# Mutating a minibinder against the chloroplast ATP synthase gamma chain

The surface this minibinder covers on the chloroplast ATP synthase gamma chain is a hydrophobic helix face and a nearby loop, bordered by positively charged side chains.

Target sequence: MAAMLASKQGAFMGRSSFAPAPKGVASRGSLQVVAGLKEVRDRIASVKNTQKITDAMKLVAAAKVRRAQEAVVNGRPFSENLVKVLYGVNQRVRQEDVDSPLCAVRPVKSVLLVVLTGDRGLCGGYNNFIIKKTEARYRELTAMGVKVNLVCVGRKGAQYFARRKQYNIVKSFSLGAAPSTKEAQGIADEIFASFIAQESDKVELVFTKFISLINSNPTIQTLLPMTPMGELCDVDGKCVDAADDEIFKLTTKGGEFAVEREKTTIETEALDPSLIFEQEPAQILDALLPLYMSSCLLRSLQEALASELAARMNAMNNASDNAKELKKGLTVQYNKQRQAKITQELAEIVGGAAATSG

Starting binder, 85 residues: DIEEILNKVLEIVEEHDVRDKEDADELLKEIQKLLDEYNDDEYTYYVEYAPFDEGDTSEFIFIITEEDEDGDEYIYAIFITYEHD

In silico complex, binder last:
């Protein structure tokens, strides 16, 4: 039934569950097994198909990385313009008391961790790095007596934490093929609702920051509270207003976690003194802060997607290279066994004739 | 269940002559349309393809991914080969 399906266009159906090449028969120690010629040849064909599949997946991921990078670049003018407006408003607000709910600083009794993972596997250590960083932060906060709740974005993180009873998952989100402003707004609305209702006193984002096709960095960034004297940064790390106080940044240096405390000072360019706001700067800030945070969240989602796809591309490239090397080794083994079998058959024929004359 | 889906996909594949990227894009849309009918809370299906050209041969590798409710992913590949004159 399925056999007739390949004839017209050369279609070929194969099923593969991707795993590292299985370790051979337990040939270490007490038993050595040599596979037959047909079995080695069949394995060479299977490995060749695996190589083709991983090459295809690498190519698809590479194309998607380019699109993800283009989305970041295309959104940059909007993000930069928004930062410029916030900077102008922040300069005016520095001399006034701000009463925005998003800027309210209070004693931290509860932290919301927003965890960005992928929806798919086969991306190397990408999902695991975020999961481990989240677990480390959870332990750190719990040791300080802080209640920790989770919002999981991406199915891999959601599935991992749901299986473990110590974690309280408030909500989970799945993202489509690419982050949209609507999806980012939905996540932002959940974060804002939790913070404004005082169910969370601080909101931290755990995501992978995109550096290059080879490099990415799992990062923890504080999203809330926002203050007029605090740090408001774009996706390039350029900040409009400097907080003089501590921003905890978890990094990896030399394979170990390091906690860095940063005081951020921004050298700002003077705004046109003739710029006039028709509304009070605080009211403008209250209207713009949710938009700014949604924009930052969208940027972080786009960076995380680019990092995931780059990790998948690299994992598929490595799997394809491993399959290529295994194929070469099996081909050498096949040729050696083929030649040795021919030689042995000739020796047996000659030896049998000599024994009867002797 | 997956065998039913793959059999229907192969029927769609046999109805198409895939000679270039535009043909592959049409086939991709038809396969994705079929897979969307089977997506539910327990299984998620999606399809993508990559083209490979070597000499007088064009090869299109269609990859169907099945994710079960536990998050395990299973990959099925369809190789379509076209030889140019």
């Amino acid at each position: 039934m399925a056999a007739m399906l390949a004839s017209k266009q050369g279609a070929f159906m194969g099923r593969s569950s991707f795993a590292p090449a299985p370790k051979g028969v337990a040939s270490r120690g007490s038993l050595q097994v040599v596979a037959g010629l047909k079995e080695v040849r069949d394995r060479i064909a299977s490995v060749k198909n695996t190589q083709k599949i991983t090459d295809a997946m690498k190519l698809v991921a590479a194309a998607k990385v380019r699109r993800a990078q283009e989305a970041v670049v295309n959104g940059r003018p909007f993000s930069e313009n928004l930062v410029k407006v916030l900077y102008g408003v922040n300069q005016r607000v520095r001399q006034e008391d701000v009463d925005s709910p998003l800027c309210a600083v209070r004693p931290v009794k509860s932290v919301l961790l927003v965890v960005l993972t992928g929806d798919r596997g086969l991306c190397g250590g990408y999902n695991n790095f975020i999961i481990k960083k989240t677990e480390a932060r959870y332990r750190e906060l719990t040791a300080m007596g802080v209640k920790v709740n989770l919002v999981c974005v991406g199915r891999k993180g959601a599935q991992y934490f749901a299986r473990r009873k110590q974690y309280n998952i408030v909500k989970s989100f799945s993202l489509g093929a690419a982050p949209s402003t609507k999806e980012a707004q939905g996540i932002a609305d959940e974060i804002f609702a939790s913070f404004i209702a005082q169910e969370s006193d601080k909101v931290e984002l755990v995501f992978t920051k995109f550096i290059s096709l080879i490099n990415s960095n799992p990062t923890i960034q504080t999203l809330l509270p926002m203050t007029p004297m605090g740090e408001l940064c774009d996706v390039d790390g350029k900040c409009v207003d400097a907080a003089d106080d501590e921003i905890f940044k978890l990094t990896t240096k030399g394979g170990e976690f390091a906690v860095e405390r940063e005081k951020t000072t921004i050298e700002t360019e003077a705004l046109d003194p003739s710029l006039i706001f028709e509304q009070e700067p605080a009211q403008i800030l209250d209207a713009l802060l949710p938009l700014y945070m949604s924009s930052c969240l969208l940027r972080s989602l786009q960076e995380a997607l680019a990092s995931e796809l780059a990790a998948r591309m690299n994992a598929m490239n490595n799997a394809s290279d491993n399959a290529k090397e295994l194929k070469k080794g099996l081909t050498v083994q096949y040729n050696k066994q083929r030649q040795a079998k021919i030689t042995q058959e000739l020796a047996e024929i000659v030896g049998g004739a000599a024994a009867t004359s002797g | 269940d997956i065998e039913e889906i793959l059999n229907k996909v192969l029927e769609i594949v046999e109805e198409h002559d895939v000679r270039d990227k535009e043909d592959a894009d049409e086939l991709l849309k038809e396969i994705q349309k079929l897979l969307d009918e089977y997506n539910d809370d327990e299984y998620t299906y999606y399809v993508e393809y990559a083209p490979f050209d070597e000499g007088d041969t064009s090869e299109f590798i269609f990859i169907i991914t099945e994710e079960d409710e536990d998050g395990d992913e299973y990959i099925y590949a369809i190789f379509i080969t076209y030889e140019h004159d």

On the target, Ile53, Ala56, Met57 and Val60 form the hydrophobic face, flanked by Lys52 and Lys64. The loop holds Arg120, Gly121 and Leu122, and another helical stretch supplies Arg155, Lys156 and Arg163. The binder meets this surface mainly with three strands.

Nothing here is measured in a lab: all structures and binding effects are computational predictions. Each mutant is compared with its parent, the best design up to that point.

1. Carrying Glu14→Phe, the binder is predicted to attach to the target less firmly. Glu14, on the binder's first helix, has no steady contact with the target, yet the mutant has no reliably modelled binding position. The contacts do not explain why, and the parent stays.

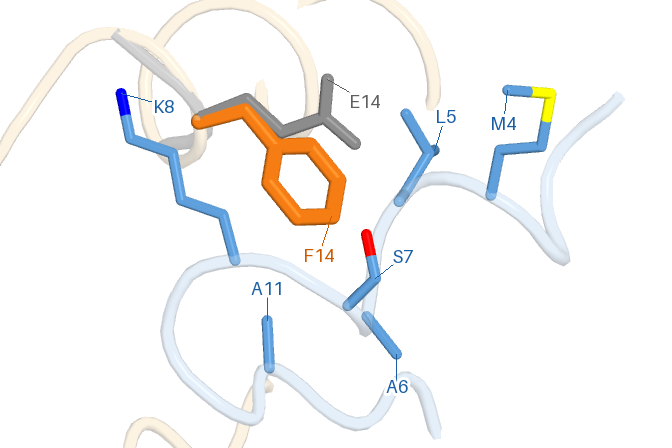
Glu14→Phe overlaid on the parent's pose near target Lys8 and Ala11, with the old side chain gray, the new one orange and target residues blue. Each close-up shows one of several predicted models, with close polar atoms joined by dashes; the description keeps to bonds found in a majority of the models.

2. Against the target, the Glu48→Leu + Tyr76→Phe form is predicted to perform worse than the parent. Glu48, on the binder's first strand, rests against target Val60 and forms salt bridges with Lys64 and Arg120, while Tyr76 on the third strand only grazes target Arg15. The mutant cannot be placed with confidence. Leucine has no charge to sustain those bridges, a plausible cause, though the mutations are not tested separately. Both are dropped.

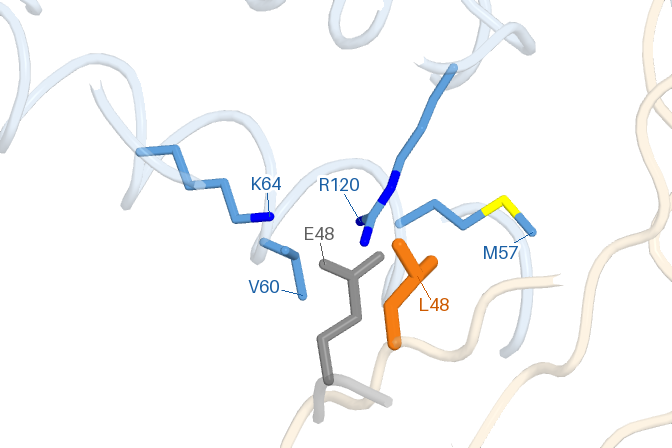
Glu48→Leu beside target Val60, Lys64 and Arg120.

3. After Ile63→Tyr + Glu67→Asp, the binder is expected to bind tighter. Both sit on its second strand. Ile63 contacts target Ala56 and Met57, and the larger tyrosine also reaches Val60. Asp67 keeps the salt bridge to target Arg155 and adds one to Lys156. The binder shifts, so its Glu73 trades packing against target Arg120 for Gly121 and Leu122 and also pairs with Lys156. Fuller cover of the helix and better charge pairing may both help. This mutant becomes the parent.

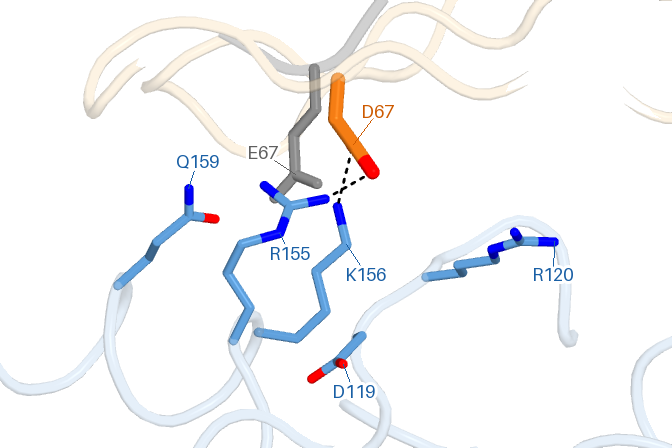
Glu67→Asp near target Arg155, Lys156 and Gln159.

4. With Tyr46→Asp + Tyr63→Phe, the binder is predicted to attach far less firmly. Tyr46, on its first strand, lies against target Arg120 and hydrogen-bonds to it, while Tyr63 covers target Ala56, Met57 and Val60. No dependable model of the new complex emerges. Aspartate suits arginine in charge but may be too short to replace a ring, and phenylalanine lacks tyrosine's hydroxyl. Either loss could matter, and the parent stands.

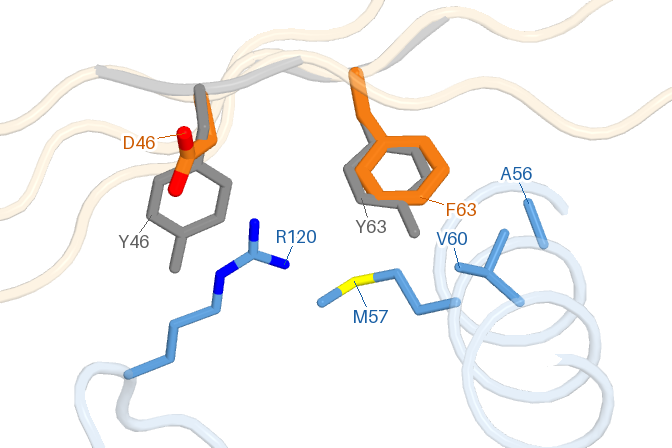
Tyr46→Asp + Tyr63→Phe overlaid on the parent's pose, with target Ala56, Met57, Val60 and Arg120.

5. The Ile75→Val + Ala77→Gln form is computed to perform far worse than the parent. On the binder's third strand, Ile75 touches target Met57 and Leu122, and Ala77 sits against target Ile53. The mutant's placement is uncertain. Valine may leave a gap, while glutamine may push a long polar group into a tight, greasy spot. Neither is kept.

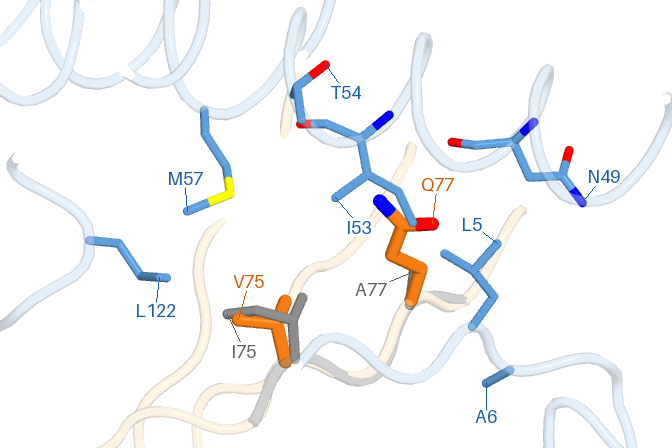
Ile75→Val + Ala77→Gln overlaid on the parent's pose, with target Ile53, Met57 and Leu122.

6. After Glu14→Lys, the binder is predicted to bind far tighter. In the parent, Glu14 just brushes target Lys8. The binder shifts in the mutant, and Lys14 has no steady partner on the target, so direct contacts do not explain the gain. Since phenylalanine fares badly here, simply removing the acid seems insufficient. A positive charge might instead benefit this very acidic binder's own helix. Lys14 is carried forward.

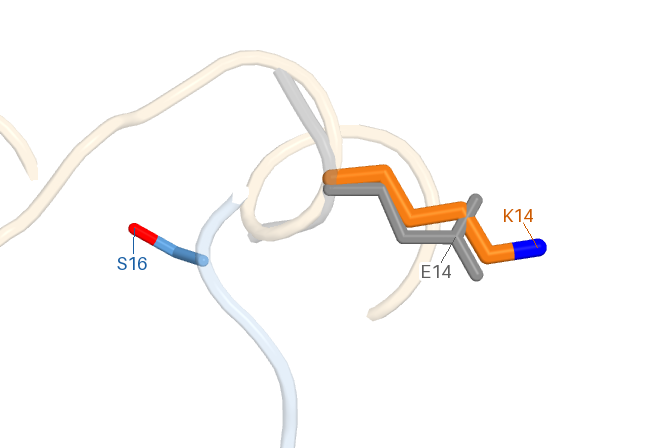
Glu14→Lys near target Ser16, with the previous binder overlaid on the new pose.

7. Carrying Pro51→Ile + Thr65→Tyr, the binder is expected to attach more firmly. Thr65, on its second strand, scarcely reaches target Arg120, whereas tyrosine lies against Arg120 and Leu122 and hydrogen-bonds to the Gly121 backbone. Binder position 51 has no steady target contact either way, though isoleucine may suit the first strand better than proline. As the binder shifts, its Thr44 gains a hydrogen bond to target Arg155, its Asp70 loses a salt bridge to Arg163, and its Glu73 gives up the bond to Gly121. The credit cannot be divided, and both mutations join the parent.

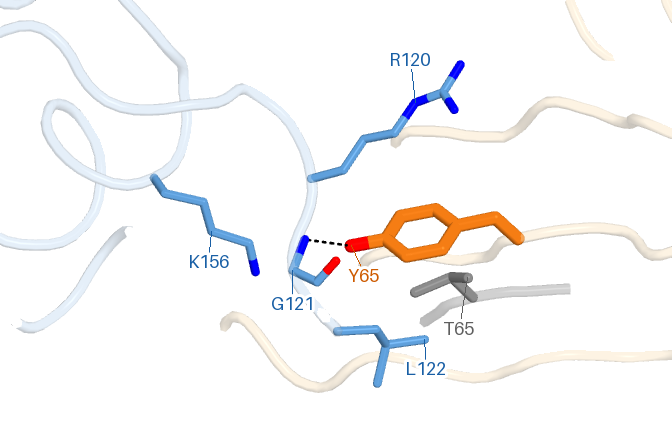
Thr65→Tyr beside target Arg120, Gly121 and Leu122.

8. Against the target, the Phe79→Gln form is predicted to do far worse than the parent. Phe79, on the binder's third strand, presses against target Asn49, Lys52 and Ile53, and no convincing bound arrangement is found without it. A flexible polar amide probably cannot match the ring's broad contact with isoleucine and the lysine's carbon chain. Phe79 stays.

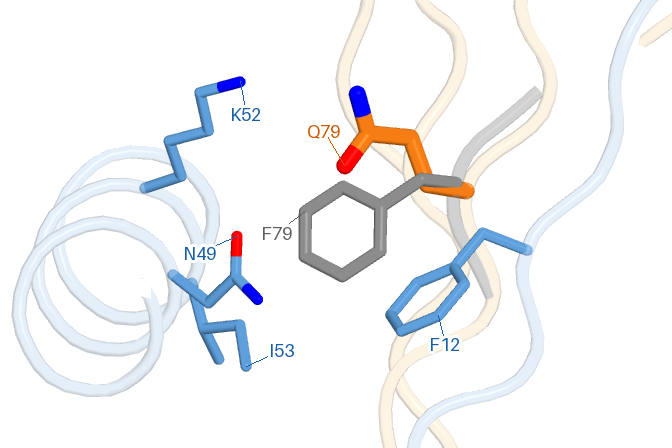
Phe79→Gln overlaid on the parent's pose, with target Asn49, Lys52 and Ile53.

9. After Leu10→Val + Tyr63→Ala, the binder is expected to bind far more loosely. Leu10, on its first helix, contacts target Met13, and Tyr63 spans target Ala56, Met57 and Val60. The mutant's contacts cannot be read reliably. Removing the ring probably uncovers much of the hydrophobic face, though the shorter valine may also contribute. The parent is retained.

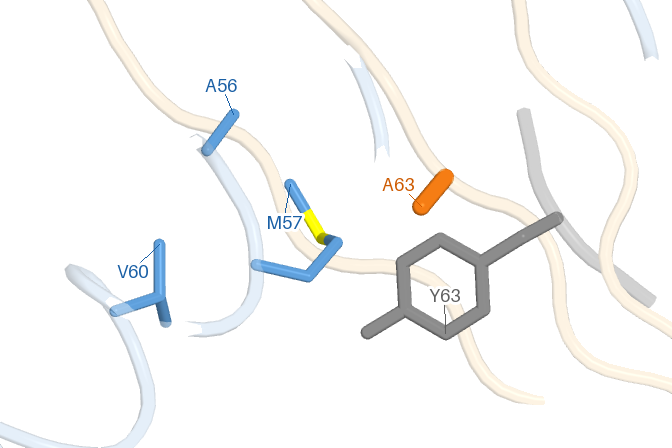
Tyr63→Ala facing target Ala56, Met57 and Val60.

10. With Glu59→Asp + Glu83→Met, the predicted attachment is much less firm. Glu59, on the binder's second strand, lies along target Lys52 and forms a salt bridge with it, while Glu83 on the third only skims target Lys8. Where the mutant sits is unclear. Aspartate may be too short to pair as well, and methionine removes a charge that suits this basic target. Both are set aside.

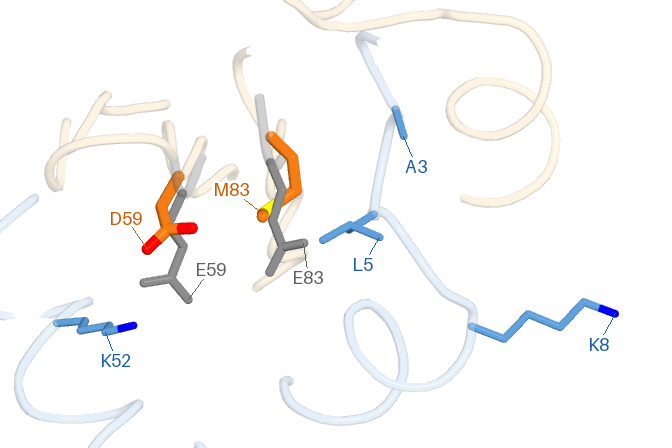
Glu59→Asp + Glu83→Met with target Lys8 and Lys52.

11. The Glu73→Gln + Phe79→Asn form is computed to fall far short of the parent. Glu73, on the binder's third strand, touches target Gly121 and Leu122 and pairs with Lys156, a salt bridge that glutamine cannot make. No trustworthy complex is modelled. Asparagine again puts an amide in place of the binder's Phe79 ring, which could account for the loss alone, so the cost at position 73 is unknown. The parent stands.

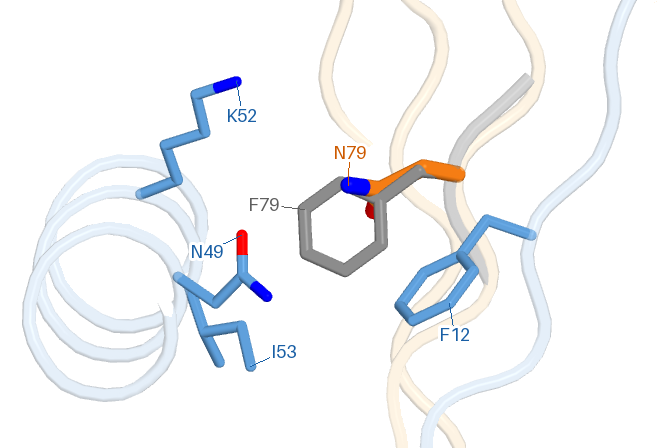
Phe79→Asn overlaid on the parent's pose, with target Asn49, Lys52 and Ile53.

12. After Glu48→Pro, the binder is predicted to bind much more loosely. As in the mutant with leucine here, its position on the target is unresolved, and the acid that pairs with target Lys64 and Arg120 is gone. Proline also lacks a backbone NH and may distort the strand. Glu48 is kept.

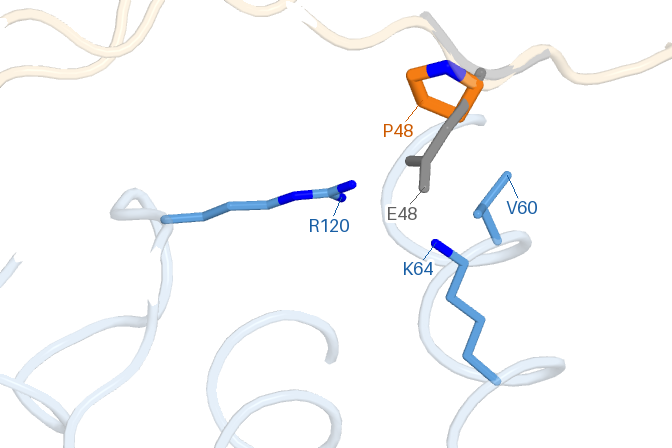
Glu48→Pro overlaid on the parent's pose, with target Val60, Lys64 and Arg120.

13. Carrying Tyr43→Glu + Ser58→Thr, the binder is expected to hold on far less firmly. Tyr43, in a binder loop, grazes target Arg155, while Glu43 has no steady contact, nor does either residue at position 58 on the second strand. The binder shifts: its Tyr65 cedes the hydrogen bond with target Gly121 to binder Glu73 and gains contact with target Met57, and its Ile75 meets target Phe12. These exchanges do not clearly explain so large a drop. Neither mutation is kept.

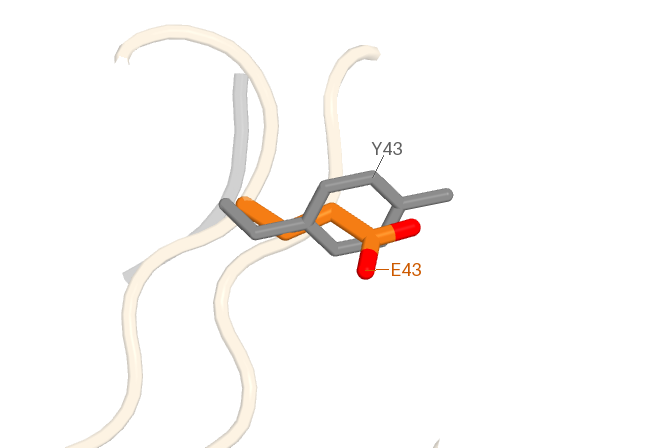
Tyr43→Glu with the previous binder overlaid on the new pose and no target residue close enough to draw.

14. The Glu59→Trp + Ile75→Trp form is predicted to perform far worse than the parent. Binder Glu59 pairs with target Lys52, and binder Ile75 fits against target Met57 and Leu122. The mutant finds no well-defined position. One tryptophan removes a matching charge, and the other may be too bulky for its site. Both are dropped.

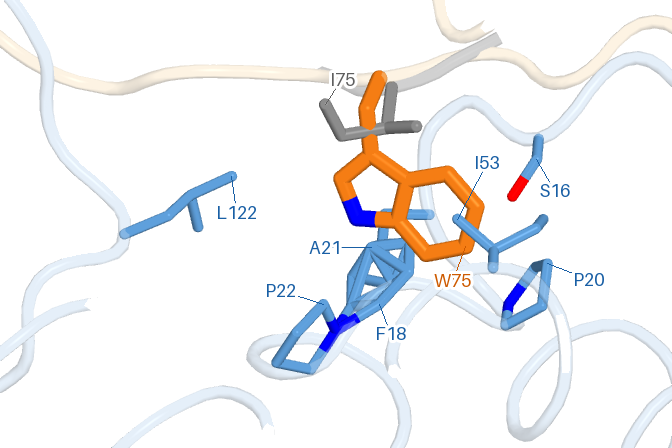
Ile75→Trp overlaid on the parent's pose, with target Phe18, Ile53 and Leu122.

The best design overall is mutant 7, predicted to bind far better than the start. It carries Glu14→Lys + Pro51→Ile + Ile63→Tyr + Thr65→Tyr + Glu67→Asp.

Final sequence: DIEEILNKVLEIVKEHDVRDKEDADELLKEIQKLLDEYNDDEYTYYVEYAIFDEGDTSEFIFYIYEDDEDGDEYIYAIFITYEHD

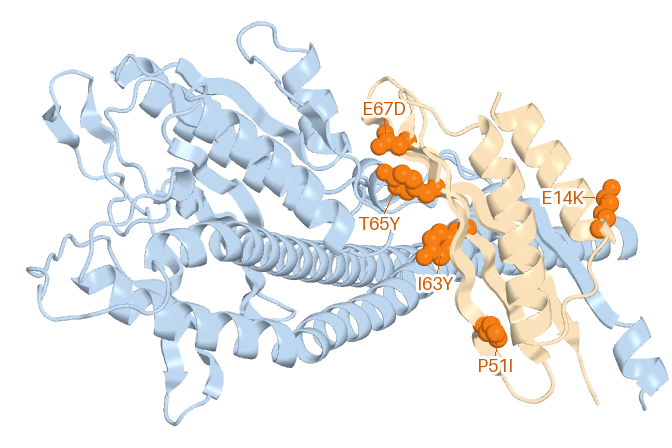
The whole final complex, with the target pale blue, the binder pale orange and side chains that differ from the start as orange spheres.

The predictions favor a binder that covers the target's hydrophobic helix face with nonpolar and aromatic side chains. That means rings at binder positions 63 and 79, supported by Phe52, Ile61, Ile75 and the small Ala50 and Ala77. Tyrosines at binder positions 46 and 65 offer the target's loop both packing and hydrogen bonds. Around the rim, acids meet the positive charges: binder Glu48 pairs with target Lys64 and Arg120, Glu59 with Lys52, and Asp67 and Glu73 with Lys156. Lysine is also strongly favored at binder position 14, for reasons the contacts leave open.

The clearest things to avoid in the binder are a polar amide at 79, proline at 48 and phenylalanine at 14. Paired mutations also argue, less directly, against removing the rings at 46 and 63, resizing Ile75, enlarging Ala77 or replacing Glu59.